# Editing a minibinder against a Vibrio vulnificus lipid kinase family protein

The target is a diacylglycerol/lipid kinase family protein from Vibrio vulnificus.

Target sequence: MIGRAITIFPKGDEWAGDHHIPKSRNAWLEVLEAANVVEHDVGVVEYGDDFLLRHAFINMAGSGLDCHILQQMGCAGGKSLRYYSTLLSSLYGYQGRTLHFKRLDDSSSQDVARTVLLSMFCIGRYGGAGMDFSPKAHHQSGVLHSVCVEDMPFLKRLFSLPYLLNGKIEQHSRVKAETMHALLVAGEDTALFQCDGELIGELPARLTLRSCAIRVLTRR

Starting minibinder sequence: DDDDKIKIKAVLNRFKEDGKEKWLATVILKQGDDVEIVNFVFSSEEDALIFMEAIKEFAEAIAKN

Every structure and every effect on binding here is computed, reflecting a prediction model's view of the interface, and none is measured.

1. I to F at position 6 and E to D at position 57 on the binder: predicted binding is down against the starting design. In a binder loop, I6 rests against the target's S80, L81 and Y84, and the bulkier F6 loses S80. On the binder's helix, the shorter D57 only grazes target F159, which E57 lay against. Either loss could matter, and the starting design remains the current lead.

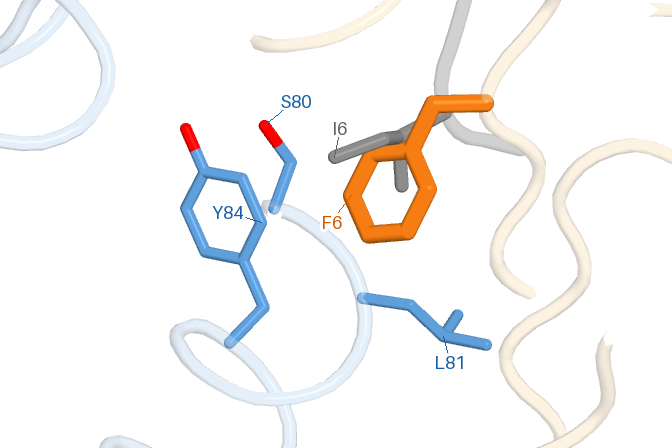
I to F at position 6 beside target S80, L81 and Y84, with the old side chain in gray, the new one in orange and target residues in blue. Here and below, any dashes link polar atoms that lie close in one sampled model; the text goes by what most predictions agree on, which may be fewer bonds.

2. The binder is changed by V to T at position 38, F to V at position 51 and A to M at position 61. What follows is a large predicted impairment of binding. All three keep their target neighbors, and T38 makes a hydrogen bond to target S85. Elsewhere, binder E53 and E57 leave target F159, and binder N65 loses its hydrogen bond to the backbone of target L165. The helix may sit less well, though no single edit can be blamed.

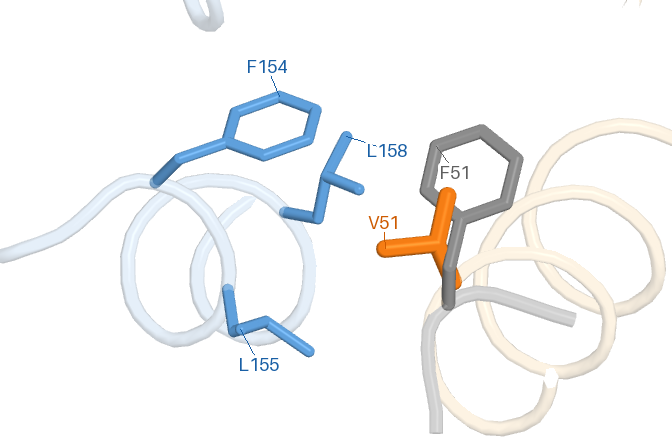
F to V at position 51, with target F154, L155 and L158.

3. Changing I to T at position 50 and F to L at position 51 boosts predicted affinity. Both helix residues shrink yet keep their target partners: L155 and F159 for T50, and F154, L155 and L158 for L51. Binder F42 now also reaches target L155, so less bulk may let the surfaces settle together. This mutant becomes the current lead, and both edits carry forward.

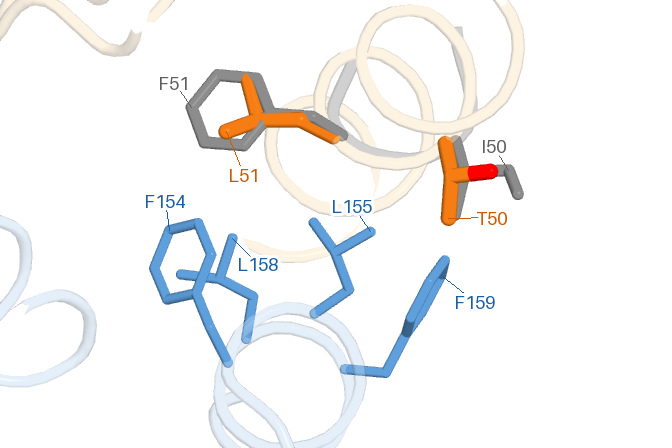
F to L at position 51 and I to T at position 50, with target F154, L155, L158 and F159.

4. L to A at position 51, I to L at position 62 and N to Q at position 65: modelled binding is up against the current lead. A51 only brushes target L155 and L158, while L62 keeps target Y84 and adds L165. Q65 preserves the hydrogen bond to that leucine's backbone. Binder A61 loses target L165, but binder V38 gains target L88, and the backbone of binder V41 forms a hydrogen bond with target Y92. The edits together may seat the binder's strand more closely. All three join the current lead.

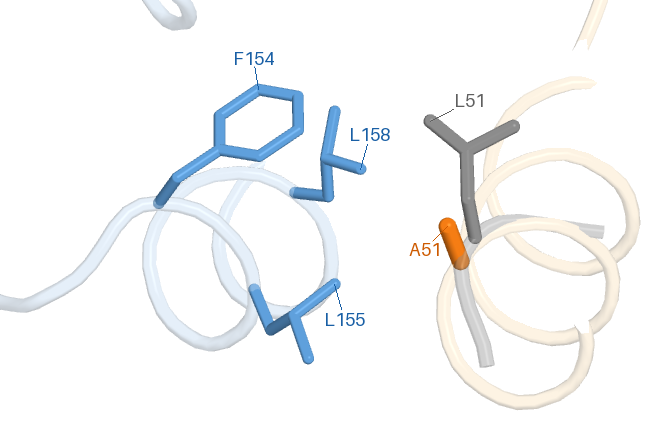
L to A at position 51, with target F154, L155 and L158.

5. The binder takes V to F at both positions 38 and 41, and computed binding is severely impaired. F38 still meets target S85, L88 and S89, but F41 loses the backbone hydrogen bond to target Y92. The salt bridge from binder E36 to target R82 also goes, as does the contact of binder L29 with target L88. The added rings plausibly hold the sheet away from the target's helix.

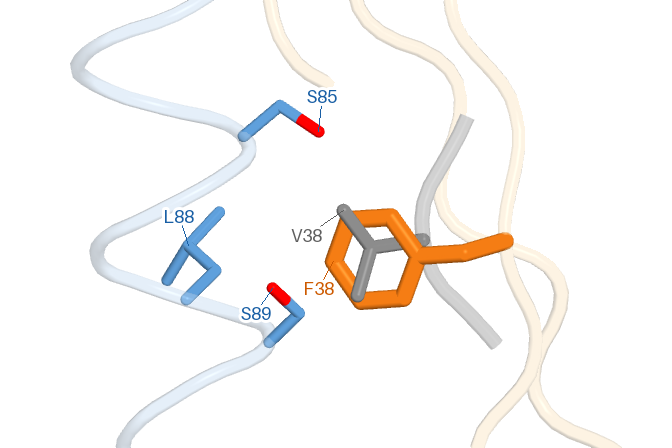
V to F at position 38, with target S85, L88 and S89.

6. Changing K to F at position 30, F to V at position 40 and Q to S at position 65 compromises predicted affinity. Position 30 stays marginal. Binder F40 spans target L88, Y92, F154 and L158, whereas V40 loses both leucines. S65 gives up the hydrogen bond to target L165. Shorter reach at either position could explain the decline.

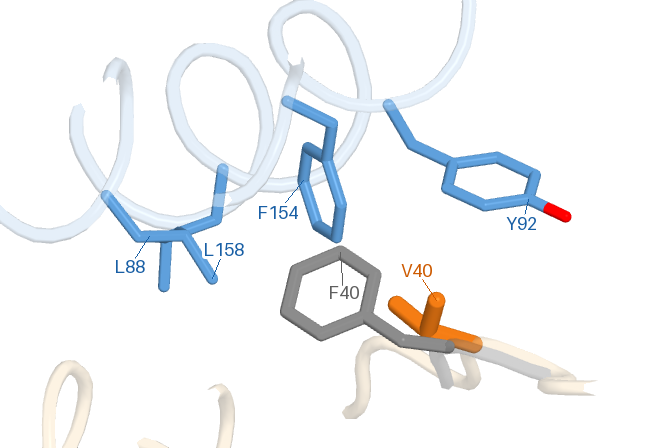
F to V at position 40, with target L88, Y92, F154 and L158.

7. Q to R at position 31, F to H at position 42 and E to Y at position 57: predicted binding falls below the current lead. R31 adds a hydrogen bond to the backbone of target K79, and Y57 stays against target F159. The more polar H42 keeps target F154 but loses L155. New polar contacts may not make up for poorer cover of this greasy patch.

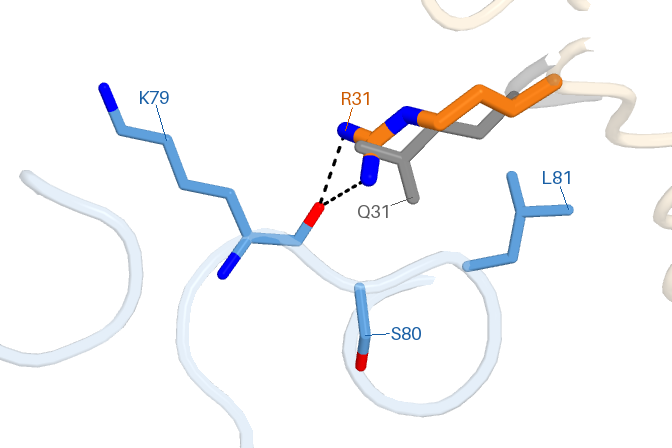
Q to R at position 31, with target K79, S80 and L81.

8. The binder is changed by F to W at position 42, A to D at position 54 and E to P at position 57. The expected result is much weaker binding. D54 puts a charge against the target's hydrophobic L158 and F159, and proline tends to disrupt a helix, so both are suspects. W42 also loses target L155. The whole binder shifts, with its T50 and E53 leaving target F159 and its A61 leaving target P162.

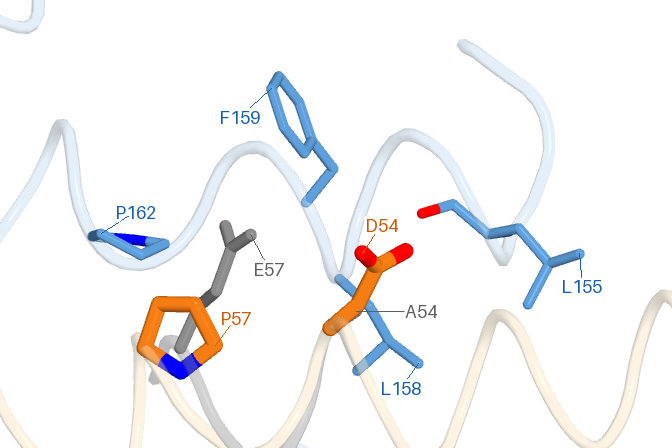
A to D at position 54 and E to P at position 57, with target L155, L158, F159 and P162.

9. The mutant with V to I at position 27, V to A at position 41 and A to T at position 51 has lower predicted affinity. I27 and T51 touch the target only lightly, like their predecessors, and A41 keeps the backbone hydrogen bond to target Y92. These local contacts do not explain the drop. Farther off, binder E36 loses its salt bridge to target R82, and binder F42 loses target L155.

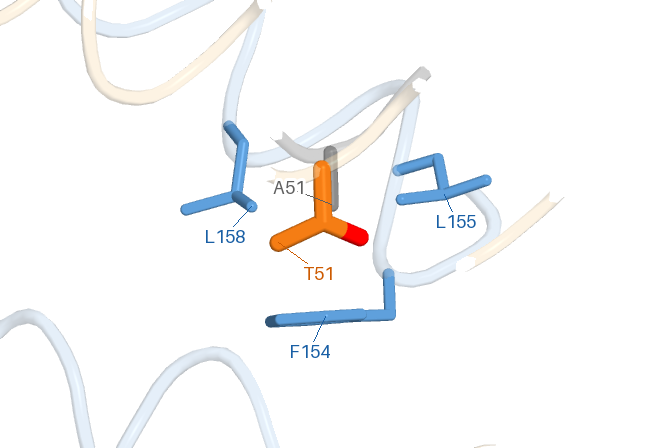
A to T at position 51, with target F154, L155 and L158.

10. V to K at position 41, F to E at position 58 and L to V at position 62: computed binding is down. K41 and V62 retain the earlier contacts. Binder F58 nestles among target Y84, L88, L161 and L165, while E58 reaches only L161 and P162. Trading a ring for a charge in such nonpolar surroundings is the likeliest cost.

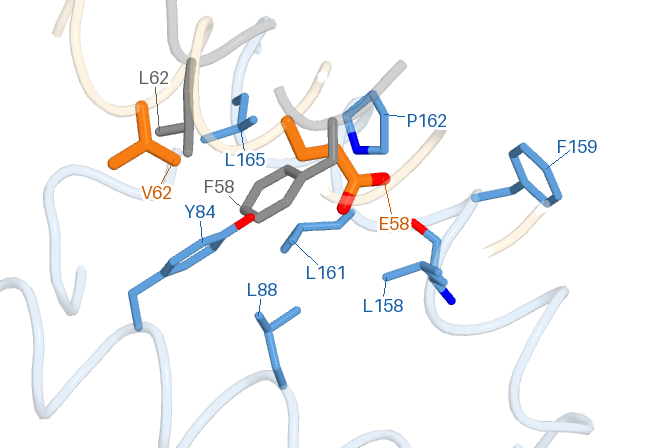
F to E at position 58 and L to V at position 62, with target Y84, L88, L158, F159, L161, P162 and L165.

11. The binder receives E to Y at position 36 and F to V at position 40. Predicted binding suffers badly. This mutant cannot be placed reliably on the target, so its contacts are unknown. In the current lead, E36 pairs with target R82 and F40 bridges target L88, Y92, F154 and L158. Removing the charge and the ring together may leave their strand poorly anchored.

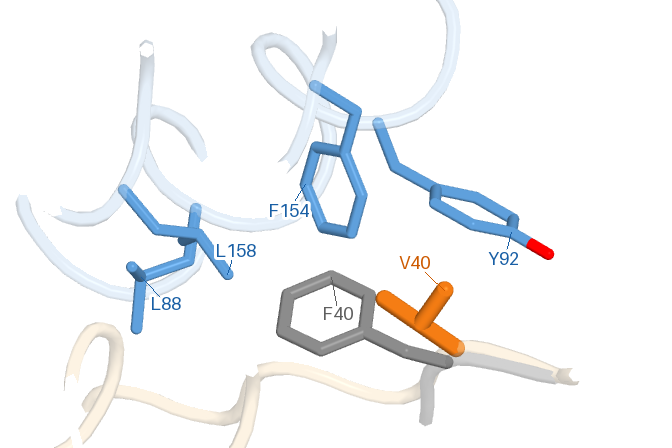
F to V at position 40, overlaid on the current lead's pose, with target L88, Y92, F154 and L158.

12. Changing L to K at position 24, E to L at position 57 and Q to L at position 65 leaves predicted affinity about the same. Position 24 has no lasting contact either way, and L57 lies against target F159 as E57 does. L65 loses the hydrogen bond to target L165, which suggests that bond is dispensable in this combination. The current lead stays.

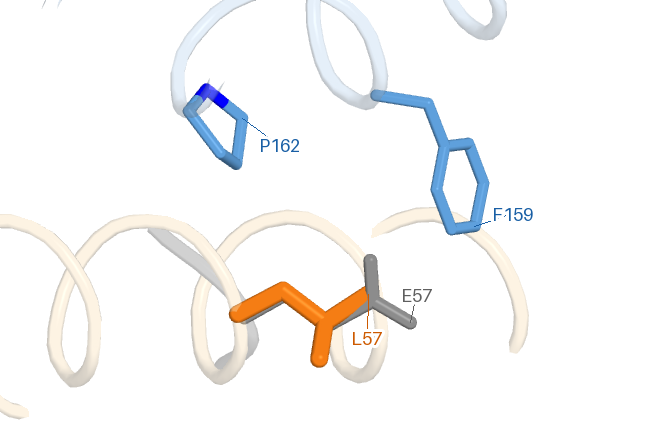
E to L at position 57, with target F159 and P162.

13. L to I at position 29, Q to F at position 31 and D to Y at position 47: modelled binding is sharply down. In the current lead, L29 lies along target Y84, S85 and L88, Q31 meets target L81, and D47 meets target L155. Altered branching and added rings might spoil that fit, but the mutant's placement is too uncertain to show a cause.

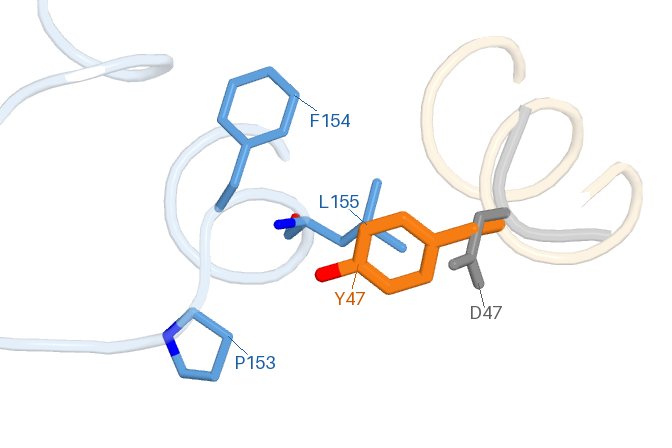
D to Y at position 47, overlaid on the current lead's pose, with target P153, F154 and L155.

14. The binder is changed by I to V at position 6, F to H at position 42 and A to G at position 61. A large loss of predicted binding follows. V6 loses target S80, H42 again loses target L155, and G61 gives up target P162. Glycine may also loosen the binder's helix, whose E53 and E57 both come away from target F159.

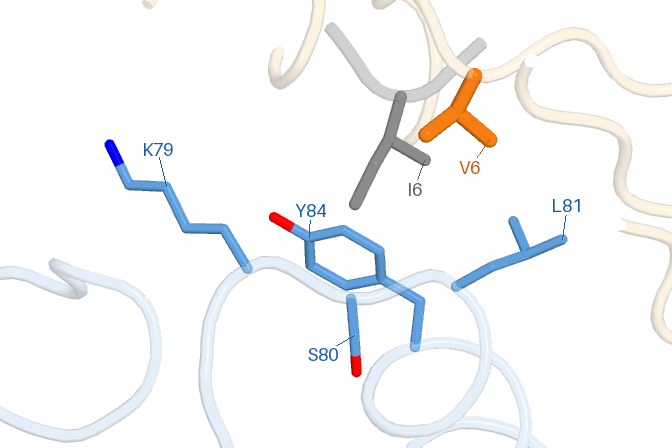
I to V at position 6, with target K79, S80, L81 and Y84.

15. Changing I to S at position 6 and D to R at position 34 greatly compromises computed affinity. Position 34 only skims target L81 before and after. The small, polar S6 keeps target Y84 but loses S80 and L81, and the binder's salt bridge to target R82 and hydrogen bond to target L165 disappear. Lost hydrophobic contact is a plausible cause, though the charge reversal could contribute.

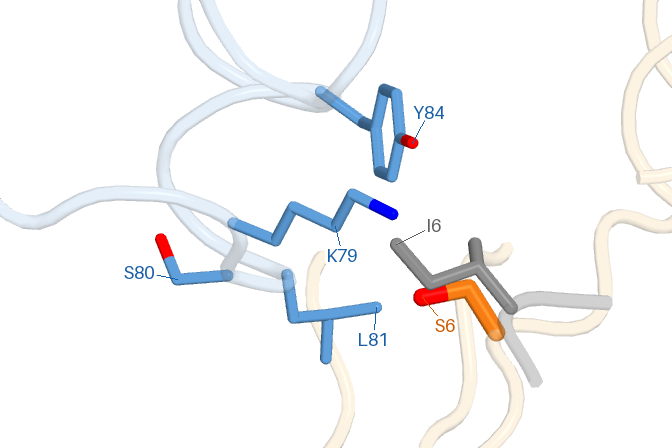
I to S at position 6, with target K79, S80, L81 and Y84.

16. Q to R at position 31 and F to Y at position 40: predicted binding is flat against the current lead. R31 still rests on target L81. Y40 preserves the ring's contacts with target L88, Y92, F154 and L158, and adds a hydrogen bond to the L88 backbone. Such a bond may only repay the cost of taking a hydroxyl out of water. Neither edit is kept.

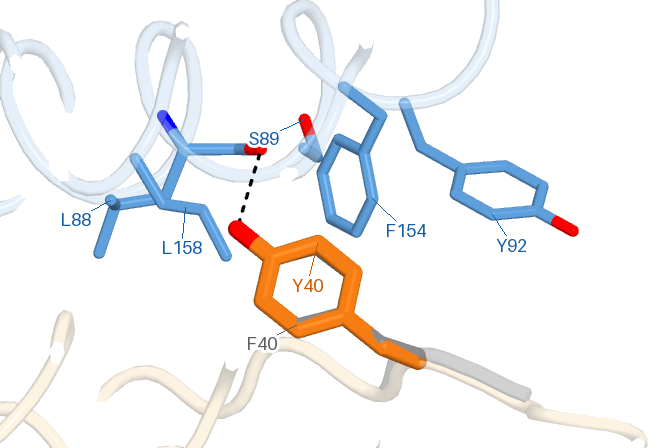
F to Y at position 40, with target L88, S89, Y92, F154 and L158.

17. The binder takes E to D at position 36, F to Y at position 40 and V to E at position 41, with no net effect on expected binding. D36 keeps the salt bridge to target R82 and adds a hydrogen bond to target S85, while Y40 behaves as before. E41 loses the backbone bond to target Y92, and binder F42 loses target L155. Gains and losses may cancel, and the current lead stands.

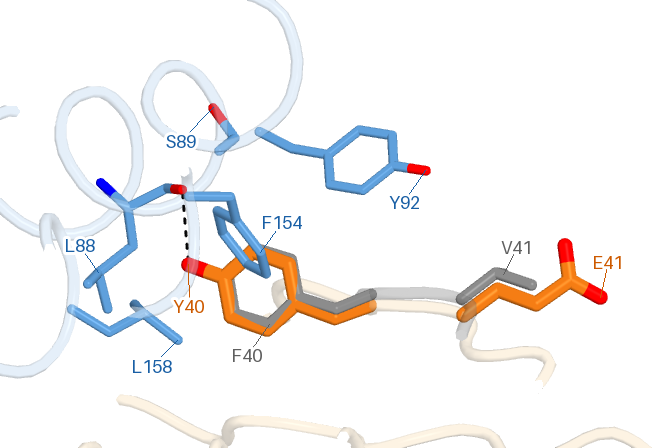
F to Y at position 40 and V to E at position 41, with target L88, S89, Y92, F154 and L158.

18. Changing I to V at position 6 and F to I at position 58 spares predicted affinity without improving it. This time V6 holds target S80, L81 and Y84. I58 keeps target L161 and exchanges Y84, L88 and L165 for L158 and P162. A different hydrophobic side chain can apparently find other partners here. Neither edit carries forward.

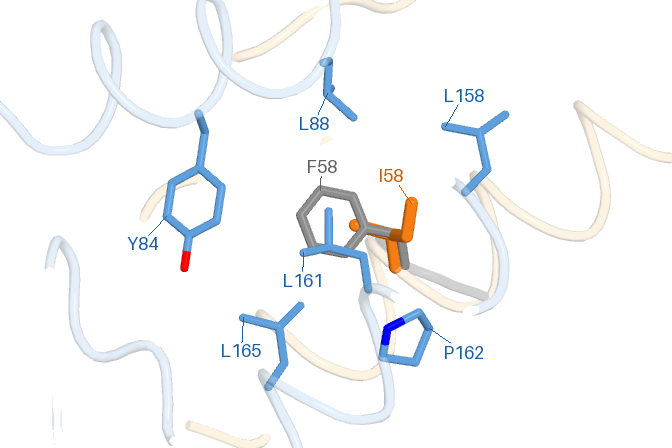
F to I at position 58, with target Y84, L88, L158, L161, P162 and L165.

The best design overall is mutant 4, which has a confidently modelled interface and is predicted to bind better than the start. Its net edits are I to T at position 50, F to A at position 51, I to L at position 62 and N to Q at position 65.

Final sequence: DDDDKIKIKAVLNRFKEDGKEKWLATVILKQGDDVEIVNFVFSSEEDALTAMEAIKEFAEALAKQ

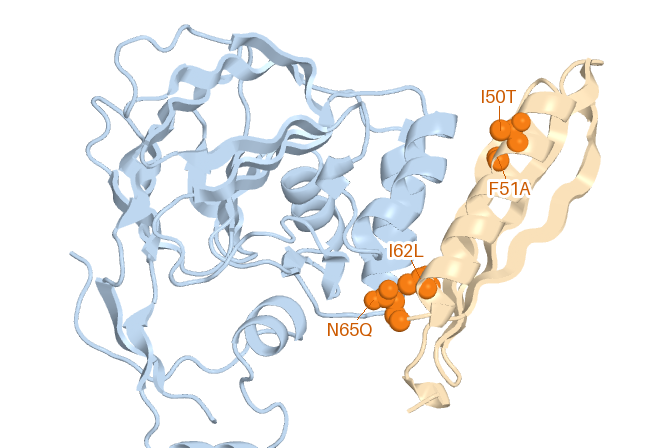
The final complex, with the target in pale blue, the binder in pale orange and side chains that differ from the start as orange spheres.

The predictions favor a binder that covers the target's largely hydrophobic helical surface, from L81 to Y92 and from F154 to L165. Because every mutant combines edits, preferences at single positions are inferences. On the binder's sheet, they point to F or Y at 40, F at 42, modest nonpolar residues such as L29 and V38, and E or D at 36 facing target R82. Loop position 6 suits I or V. On the binder's helix, position 58 suits a hydrophobe such as F or I, and the favored combination has compact T50, A51, A54 and A61, with L62 reaching target Y84 and L165. Binder positions 57 and 65 can accept leucine.

The predictions disfavor mutants that put acidic residues at binder position 54 or 58, proline or glycine in the helix, valine at 40, histidine at 42, serine at 6, or rings at both 38 and 41. Extra hydrogen bonds bring no dependable gain, and a close nonpolar fit appears to count for more.